Changing an antibody's grip on a heme-binding protein

The target is a heme-binding protein from Pseudomonadota: MKPEIAQQMAEAAMIHCREAGYQVGVTVVDRFGIPQVFLRDRYAGVHVYETSRRKAWTAVSFRTGTSDLDLATQPGNSSFGIRHLSEALPLGGGLVIDGGGSMVGGIGVSGAPGPDLDDECAQAGIDAVEDQIAF

The starting antibody Fv, with heavy (HC) and light (LC) chains each numbered sequentially: VH: QVQLVQSGAEVKKPGASVKVSCKASGYTFTSNAMHWVRQAPGQGLEWMGEIKPRSGATNYNEKFKSRVTMTRDTSTSTVYMELSSLRSEDTAVYYCARLSRSMSKNLWGQGTTVTVSS VL: DIQMTQSPSSLSASVGDRVTITCRASQGIFLPLAWYQQKPGKAPKLLIYSASILATGVPSRFSGSGSGTDFTFTISSLQPEDIATYYCQQNFDYPLTFGQGTKLEIK

A model of the two together, with the target as the first chain:
């Protein structure tokens, strides 16, 4: 993904959360899970770089939103072992970014009061650049 | 209240085109891709492609790419699928569906029967 | 393209029986696998997503398991209303593909 588009996406996600009253960190990764952009709102928690990056990495690695992966990796499930990967964070706020018929990367948001709110901000970031994600 | 409502059944001759509509209600139309899936009589489900309602961007199954066109009208929250150069094997029920990677938002239209006969 | 192969193609069982249907992917897809129920004249209905997560409002007798290439769908105690055709579907990569279906009948 073009770095300028990744930056616009991250900014839109961060601003969406800010307008909802929350200070967050946002990481956008490429299809290989490599960070392209990280933005942290002024008062976001100290963990948001690590957690947003790992949520984005997790979404692209398993091609599944991290809220769904949270449910699928609970104790007793055959995929529980995914939680033991050092980079995996199956906690809501991570989404796959699709563009023109393939996955182009992932976005992770951390710092909202709950994973559903992190997901909303991540989706707002994707929506803001939908017209610019080309193949 | 969240639903996809499709246009009525169509009967077409070989070589003609058909345009099926799918109207979304009860959710934010522009936030999810809309997919089209068809099912021939007595057969399984076949993915035809998708459209992103906000941008109008499409991704077609290669099998249909030369004959299918998907469009949308954001003012009416409606997606359209047009299939040209119809053949008898295009006789099927055509579904619009919301099939996001966040599978909790899965939703199907009622289906539109298209019959292609001489 | 990822081929999804269901087994069996049809199945006849009695009320109260445990029913198992399998789905195999031609390559590893990890978790983005769904199971649908389709009754005659109706659109498919989502039962299970992410291989094992029950969709909202779906009875607990339905379950799914597996990852990678081999997936299993189970009805723990078959009910008369479960007569339908069942499909698996992968959402790992484009094009999205479905299994050929399993027709379930009650004896």
């Amino acid at each position: 993904m073009k770095p300028e588009i990744a930056q616009q996406m991250a900014e839109a996600a961060m601003i969406h959360c800010r307008e909802a009253g929350y200070q967050v960190g946002v990481t956008v990764v490429d299809r290989f899970g490599i960070p392209q952009v990280f933005l942290r709102d002024r008062y976001a928690g100290v963990h948001v770089y690590e957690t947003s990056r790992r949520k984005a990495w997790t979404a692209v690695s398993f091609r599944t939103g991290t809220s769904d992966l949270d449910l699928a990796t609970q104790p007793g499930n055959s995929s529980f072992g995914i939680r033991h990967l050092s980079e995996a964070l199956p906690l809501g706020g991570g989404l796959v970014i699709d563009g023109g018929g393939s996955m182009v990367g992932g976005i992770g948001v951390s710092g909202a009061p709950g994973p559903d709110l992190d997901d909303e901000c991540a989706q707002a970031g994707i929506d803001a650049v939908e017209d610019q994600i080309a193949f | 209240q969240v639903q996809l409502v499709q246009s009525g059944a169509e009967v077409k001759k070989p070589g003609a085109s058909v345009k099926v509509s799918c109207k979304a209600s009860g959710y934010t139309f522009t936030s999810n891709a809309m997919h089209w899936v068809r099912q021939a009589p007595g057969q399984g489900l076949e993915w035809m492609g998708e459209i992103k309602p906000r941008s109008g961007a499409t991704n077609y199954n290669e099998k249909f790419k030369s004959r299918v066109t998907m469009t949308r009208d954001t003012s009416t929250s409606t997606v359209y699928m047009e299939l040209s150069s119809l053949r008898s094997e295009d006789t099927a029920v055509y579904y619009c569906a919301r099939l996001s990677r966040s599978m909790s938002k899965n939703l199907w239209g009622q289906g539109t029967t298209v019959t292609v006969s001489s | 393209d990822i081929q999804m192969t269901q087994s069996p193609s049809s199945l006849s069982a009695s009320v109260g029986d445990r029913v198992t249907i399998t789905c195999r992917a031609s390559q590893g897809i990890f978790l983005p696998l769904a199971w649908y129920q389709q009754k005659p004249g109706k659109a498919p209905k989502l039962l299970i997503y992410s291989a094992s997560i029950l969709a909202t409002g779906v009875p607990s007798r339905f379950s799914g398991s597996g990852s990678g290439t081999d997936f299993t769908f189970t009805i723990s105690s078959l009910q008369p209303e479960d007569i339908a055709t069942y499909y698996c579907q992968q959402n790992f990569d484009y094009p999205l593909t479905f299994g050929q279906g399993t027709k379930l009948e009650i004896k």

All structures and binding outcomes here are computed predictions, not laboratory measurements.

What does HC K52Y + LC I53V do? HC Lys52 hydrogen-bonds to the backbone of target Asp98 and rests against Glu130, while LC Ile53 touches target Asp68, Leu71 and Ala72. Predicted affinity rises, and this design becomes the baseline. The tyrosine keeps only the Glu130 contact, and the valine lets go of Asp68. Elsewhere, HC Ser31 and the HC Met103 backbone gain hydrogen bonds to target Asp127 and Asp68 respectively, and HC Ser55 reaches target Phe135. The benefit may come from the wider interface settling differently.

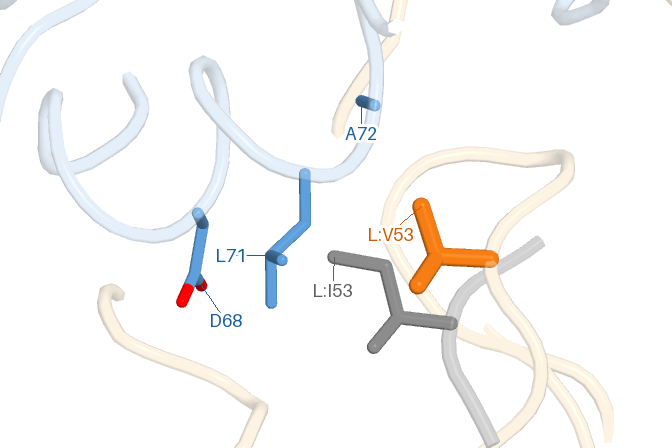
LC I53V, with the old side chain gray, the new one orange, and target Asp68, Leu71 and Ala72 blue. These views use one predicted model apiece and draw its polar contacts as dashes; the text follows the consensus of the predictions, so the two can differ.

How about HC T30Y + LC Y94R? HC Thr30 grazes target Asp127 and Glu130, and LC Tyr94 lies against target Gly101 and Ser102. The design ranks far worse. It has no reliable modelled position on the target, so new contacts are unknown, but a flat ring may suit that loop better than a flexible, charged arginine.

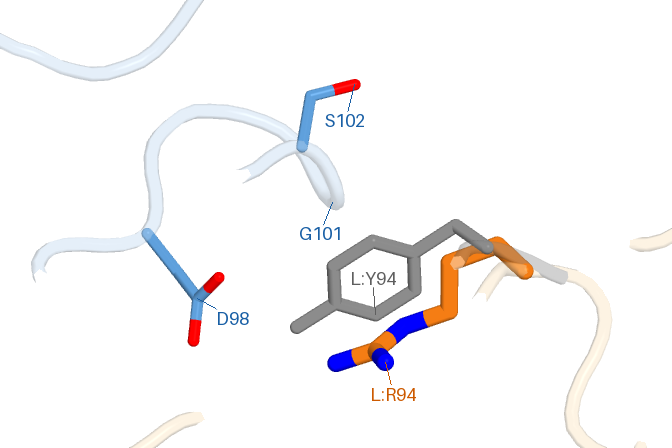
LC Y94R near target Asp98, Gly101 and Ser102.

What happens with HC S102H + LC P32F? HC Ser102 brushes target Gly65, Asp68 and Leu95, as LC Pro32 does target Phe62, Arg63 and Thr64. Predicted affinity falls sharply, and the pose becomes uncertain. Either new ring might fit poorly, or the first LC binding loop might need proline's stiffness.

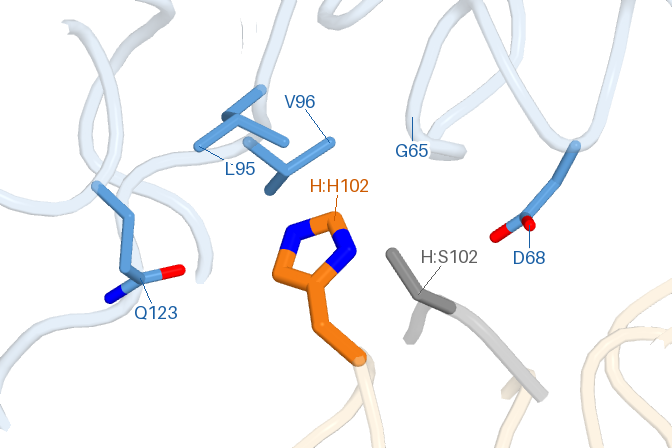
HC S102H near target Gly65, Asp68 and Leu95.

And LC P32T + D93L, which replaces the same proline and an aspartate salt-bridged to target Arg63? This is expected to be a much weaker binder, with no dependable pose. Leucine cannot pair with a positive charge, a plausible cost, though losing proline may also matter.

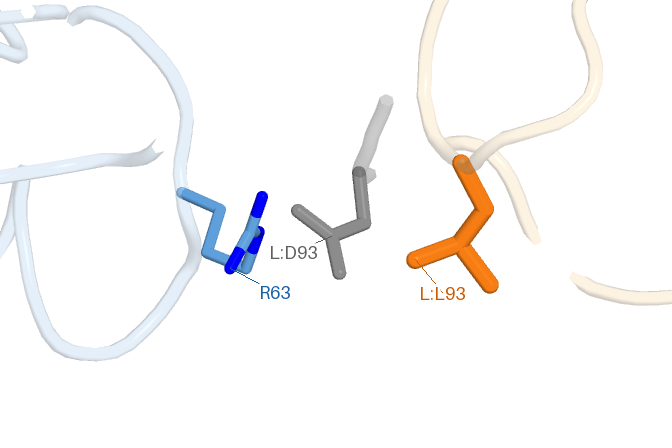
LC D93L beside target Arg63.

What comes of LC Y49R + S50R? The framework residue LC Tyr49 leans on target Asp68, and LC Ser50 skims target Thr64, Asp68 and Ala72. The design ranks far below the baseline and cannot be placed reliably. Despite the nearby acid, adjacent arginines may crowd the surface or repel each other.

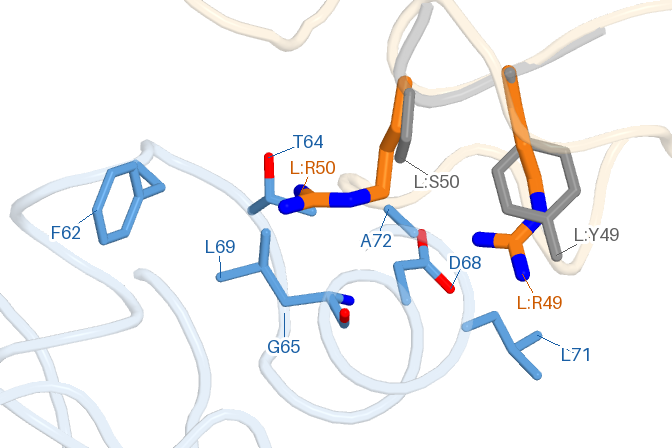
LC Y49R + S50R laid onto the earlier pose, near target Thr64, Asp68 and Ala72.

How does HC N32Y + LC F30I fare? HC Asn32 has no lasting contact with the target, while LC Phe30 touches target Phe62 and Ile82. It ranks better, and both changes carry forward. HC Tyr32 also makes no lasting contact, LC Ile30 keeps only target Phe62, and neighboring LC Leu31 gains target Leu69. A smaller hydrophobic side chain may let the loop settle, though the contacts don't show which change helps.

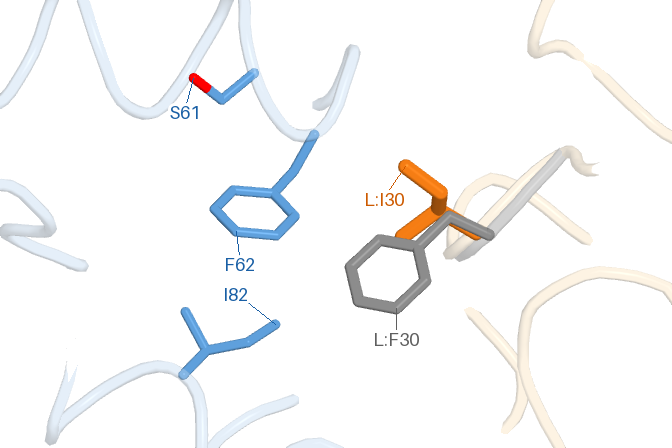
LC F30I near target Ser61, Phe62 and Ile82.

What about HC R54V + S55T? HC Arg54 lies along target Asp127 and Glu130. HC Ser55 hydrogen-bonds to target Glu130 through both backbone and side chain, and touches Asp131 and Phe135. Predicted affinity drops steeply, leaving no trustworthy pose. Valine removes a positive charge that probably suits this acidic helix, and threonine's extra methyl could disturb the hydrogen bonds.

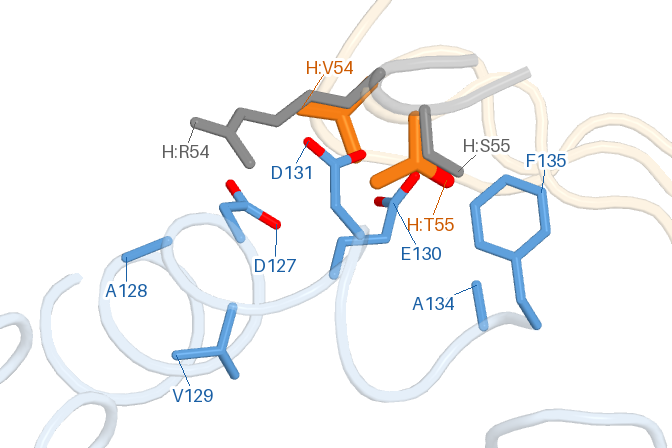
HC R54V + S55T laid onto the earlier pose, near target Asp127, Glu130 and Asp131.

Where does HC A57Y + LC D93S land? HC Ala57 sits against target Ala134 and Phe135, and LC Asp93 pairs with target Arg63. It ranks far worse, with its placement unresolved. Tyrosine may be too bulky for alanine's spot, and serine, though polar, cannot keep the salt bridge.

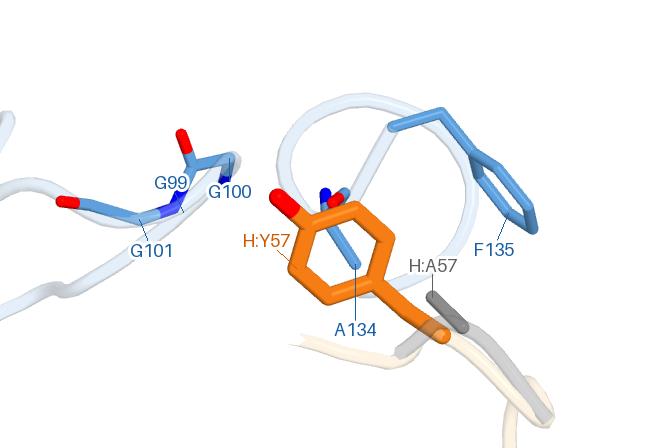
HC A57Y overlaid on the earlier pose, near target Gly101, Ala134 and Phe135.

What does HC T30K + R54N do? Both original residues face target Asp127 and Glu130, the threonine only glancingly. A much weaker binder is expected, and no clear pose emerges. Lysine at HC position 30 may be unable to stand in for the lost arginine, or may be harmful itself.

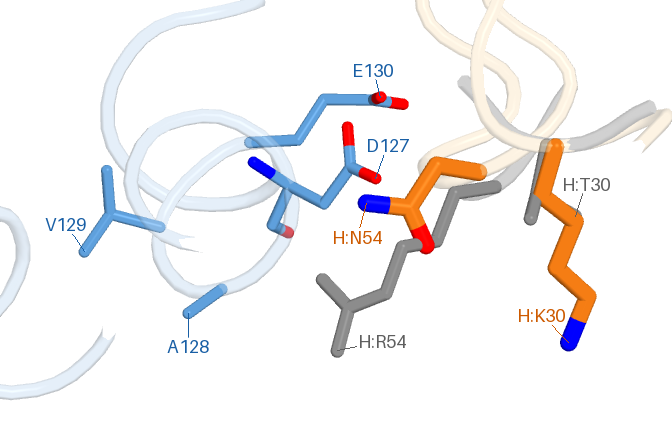
HC T30K + R54N overlaid on the earlier pose, near target Asp127 and Glu130.

How about HC Y52D + LC S50A? HC Tyr52 rests against target Glu130, and LC Ser50 lightly meets target Thr64, Asp68 and Ala72. Predicted affinity falls a long way, and the pose is unreliable. Aspartate would put a negative charge beside Glu130, making repulsion a likely contributor, though the alanine is not tested alone.

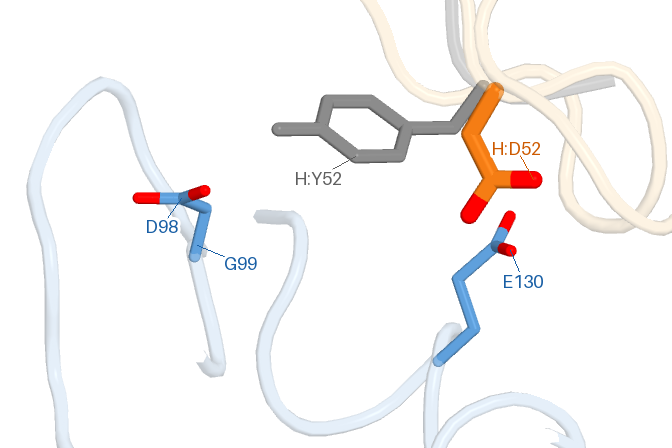
HC Y52D laid onto the earlier pose, near target Asp98, Gly99 and Glu130.

What follows from HC R101Y + S102E? HC Arg101 forms a salt bridge with target Asp98, touches Val96, bonds through its backbone to Thr64, and sits near the like-charged Arg63. HC Ser102 grazes target Gly65, Asp68 and Leu95. The design ranks far worse and lacks a convincing pose. Losing the salt bridge and adding an acid near Asp68 probably outweigh any relief from Arg63.

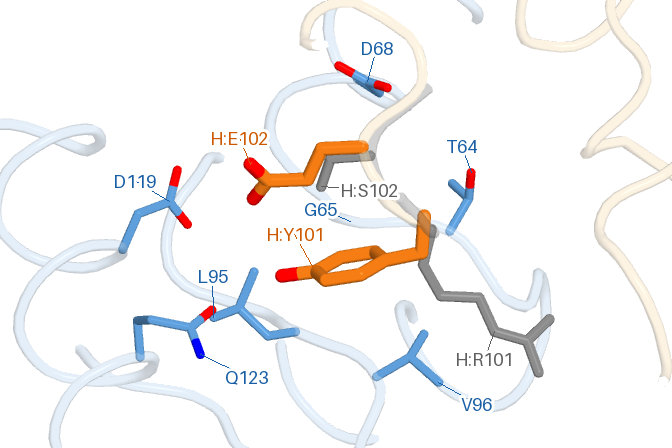
HC R101Y + S102E laid onto the earlier pose, near target Thr64, Asp68 and Val96.

And HC S104I + LC S50R? HC Ser104 hydrogen-bonds to target Asp68 through backbone and side chain, and LC Ser50 brushes the same area. Predicted affinity plunges, with no settled pose. Isoleucine has no hydroxyl to offer Asp68, but LC S50R also appears in an earlier losing design, so either change could be responsible.

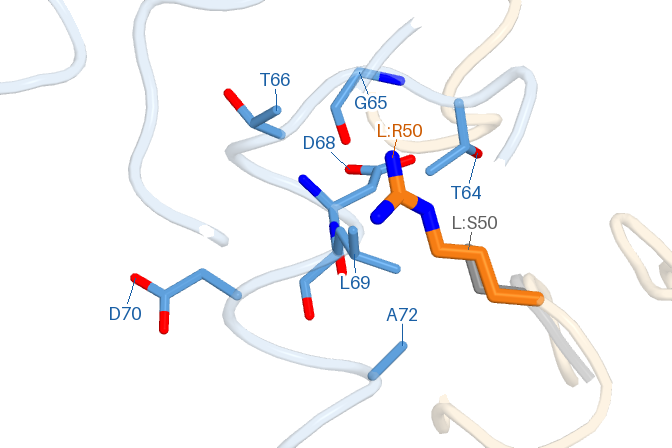
LC S50R overlaid on the earlier pose, near target Thr64, Asp68 and Ala72.

What happens with HC R101Y + M103F, replacing the arginine paired with target Asp98 and the methionine whose backbone bonds to target Asp68? The design is expected to bind far more weakly, and its position is uncertain. Both designs carrying HC R101Y fare badly, which casts suspicion on the lost salt bridge without isolating it.

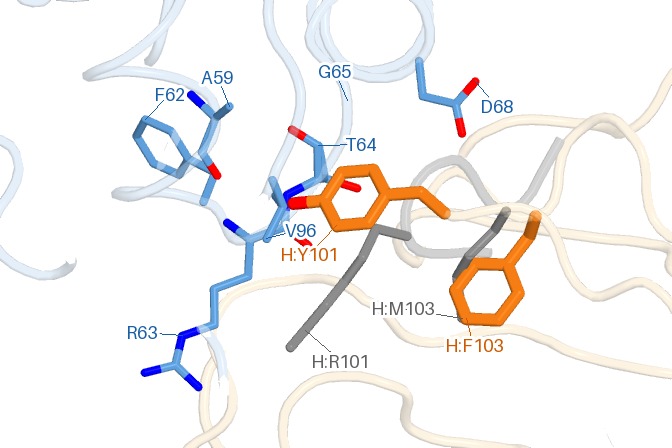
HC R101Y + M103F overlaid on the earlier pose, near target Arg63, Asp68 and Val96.

How does LC L31Y + D93R compare? LC Leu31 touches target Leu69, and LC Asp93 is the partner of target Arg63. It ranks far worse, without a reliable pose. Reversing the charge likely turns attraction into repulsion, and tyrosine may overfill leucine's place.

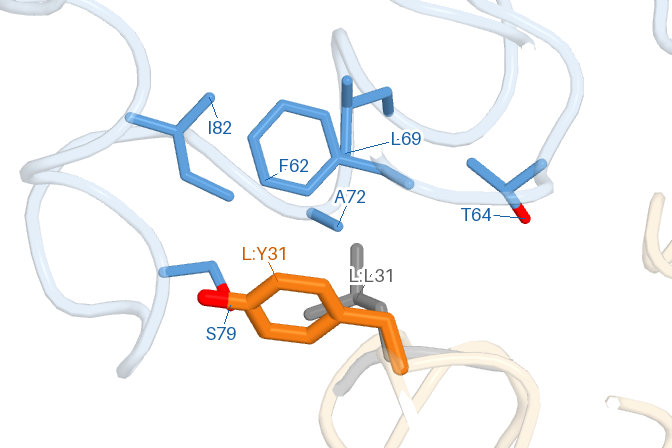
LC L31Y laid onto the earlier pose, near target Phe62, Leu69 and Ser79.

What about HC R54K + R101G, where the first arginine faces target Asp127 and Glu130 and the second reaches target Val96 and Asp98? Predicted affinity falls heavily, and the complex is poorly defined. Lysine preserves a charge, whereas glycine removes a whole side chain and may loosen the loop. That makes glycine the likelier culprit, although lysine is not cleared.

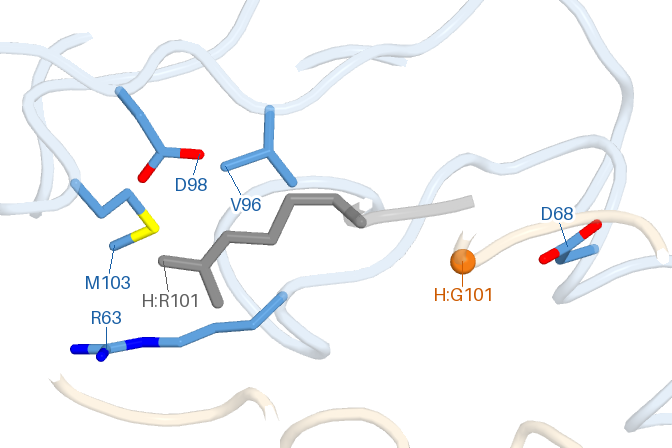
HC R101G laid onto the earlier pose, near target Arg63, Val96 and Asp98.

What does HC S102Q + M103Q do? HC Ser102 only skims target Gly65, Asp68 and Leu95, while HC Met103 bonds to Asp68 through its backbone. The design is expected to be a stronger binder and becomes the baseline. HC Gln102 now sits snugly against those residues and hydrogen-bonds to the Asp68 backbone. HC Gln103 keeps the existing bond, and the HC Arg101 backbone switches from target Thr64 to the backbone of Gly65. Glutamine at 102 seems to fill the gap without histidine's rigid ring or glutamate's charge, though its share of the gain is not isolated.

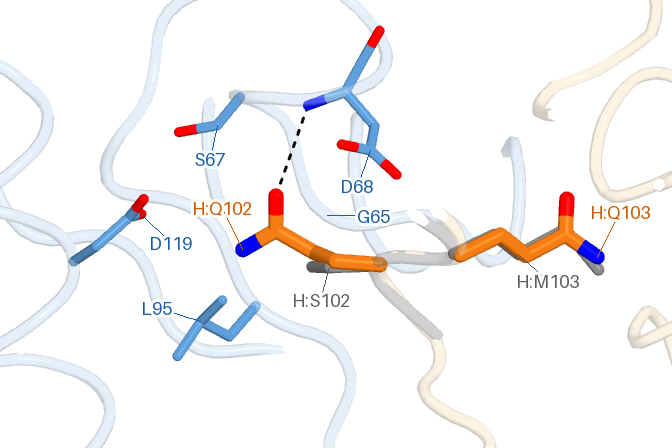
HC S102Q + M103Q near target Gly65, Asp68 and Leu95.

How does LC L31P + S50Y fare? LC Leu31 rests against target Leu69, and LC Ser50 grazes target Thr64, Asp68 and Ala72. It ranks far worse. The tyrosine contacts target Thr64, Leu69 and Ala72, while HC Arg101 regains its bond to target Thr64 and presses against Asp98. The proline, however, only brushes target Phe62. The added contacts don't explain the fall, which may reflect the lost leucine or a loop strained by proline.

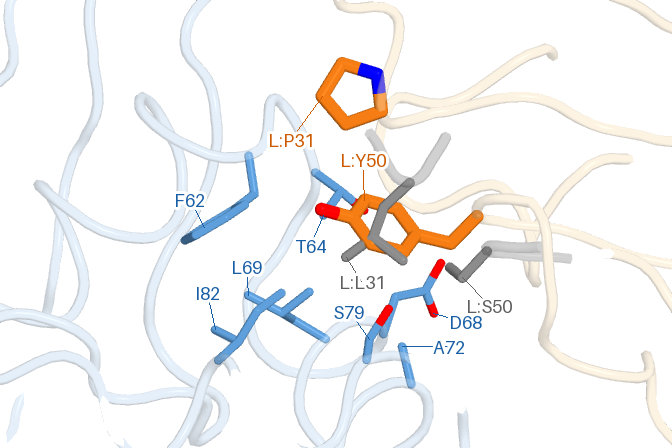
LC L31P + S50Y near target Phe62, Thr64, Leu69 and Ala72.

The best design carries HC N32Y + K52Y + S102Q + M103Q and LC F30I + I53V. It ranks far better than the start, and its interface is confidently predicted.

Its sequence is: VH: QVQLVQSGAEVKKPGASVKVSCKASGYTFTSYAMHWVRQAPGQGLEWMGEIYPRSGATNYNEKFKSRVTMTRDTSTSTVYMELSSLRSEDTAVYYCARLSRQQSKNLWGQGTTVTVSS VL: DIQMTQSPSSLSASVGDRVTITCRASQGIILPLAWYQQKPGKAPKLLIYSASVLATGVPSRFSGSGSGTDFTFTISSLQPEDIATYYCQQNFDYPLTFGQGTKLEIK

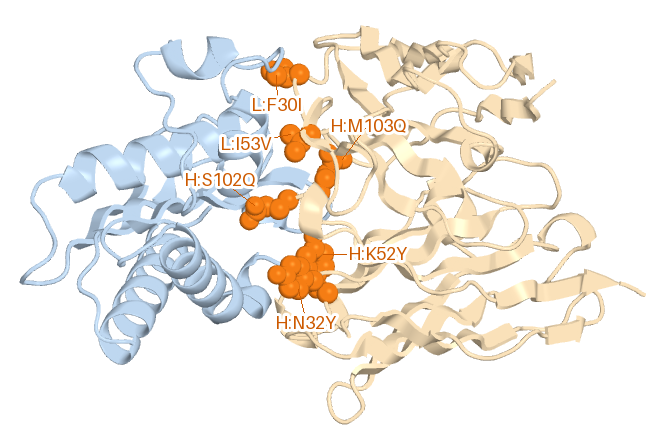
The final complex, with the target pale blue, the binder pale orange and the changed side chains as orange spheres.

So what does this target want? The predictions favor matched charges: HC Arg54 with target Asp127, HC Arg101 with target Asp98, and LC Asp93 with target Arg63. They also favor neutral hydrogen-bonding residues, with HC Ser55 at target Glu130 and HC Gln102, Ser104 and the Gln103 backbone around target Asp68. Modest hydrophobic side chains at LC 30, 31 and 53 suit target Phe62, Leu69 and Leu71, as small HC Ala57 suits target Phe135. Tyrosines at HC 52, LC 49 and LC 94 supply flat contact surfaces.

The predictions disfavor designs that break those salt bridges, put acids beside target Asp68 or Glu130, add arginines to the LC contact face, or replace LC Leu31 or Pro32. Because every change is tested with a partner, each of these preferences remains an inference.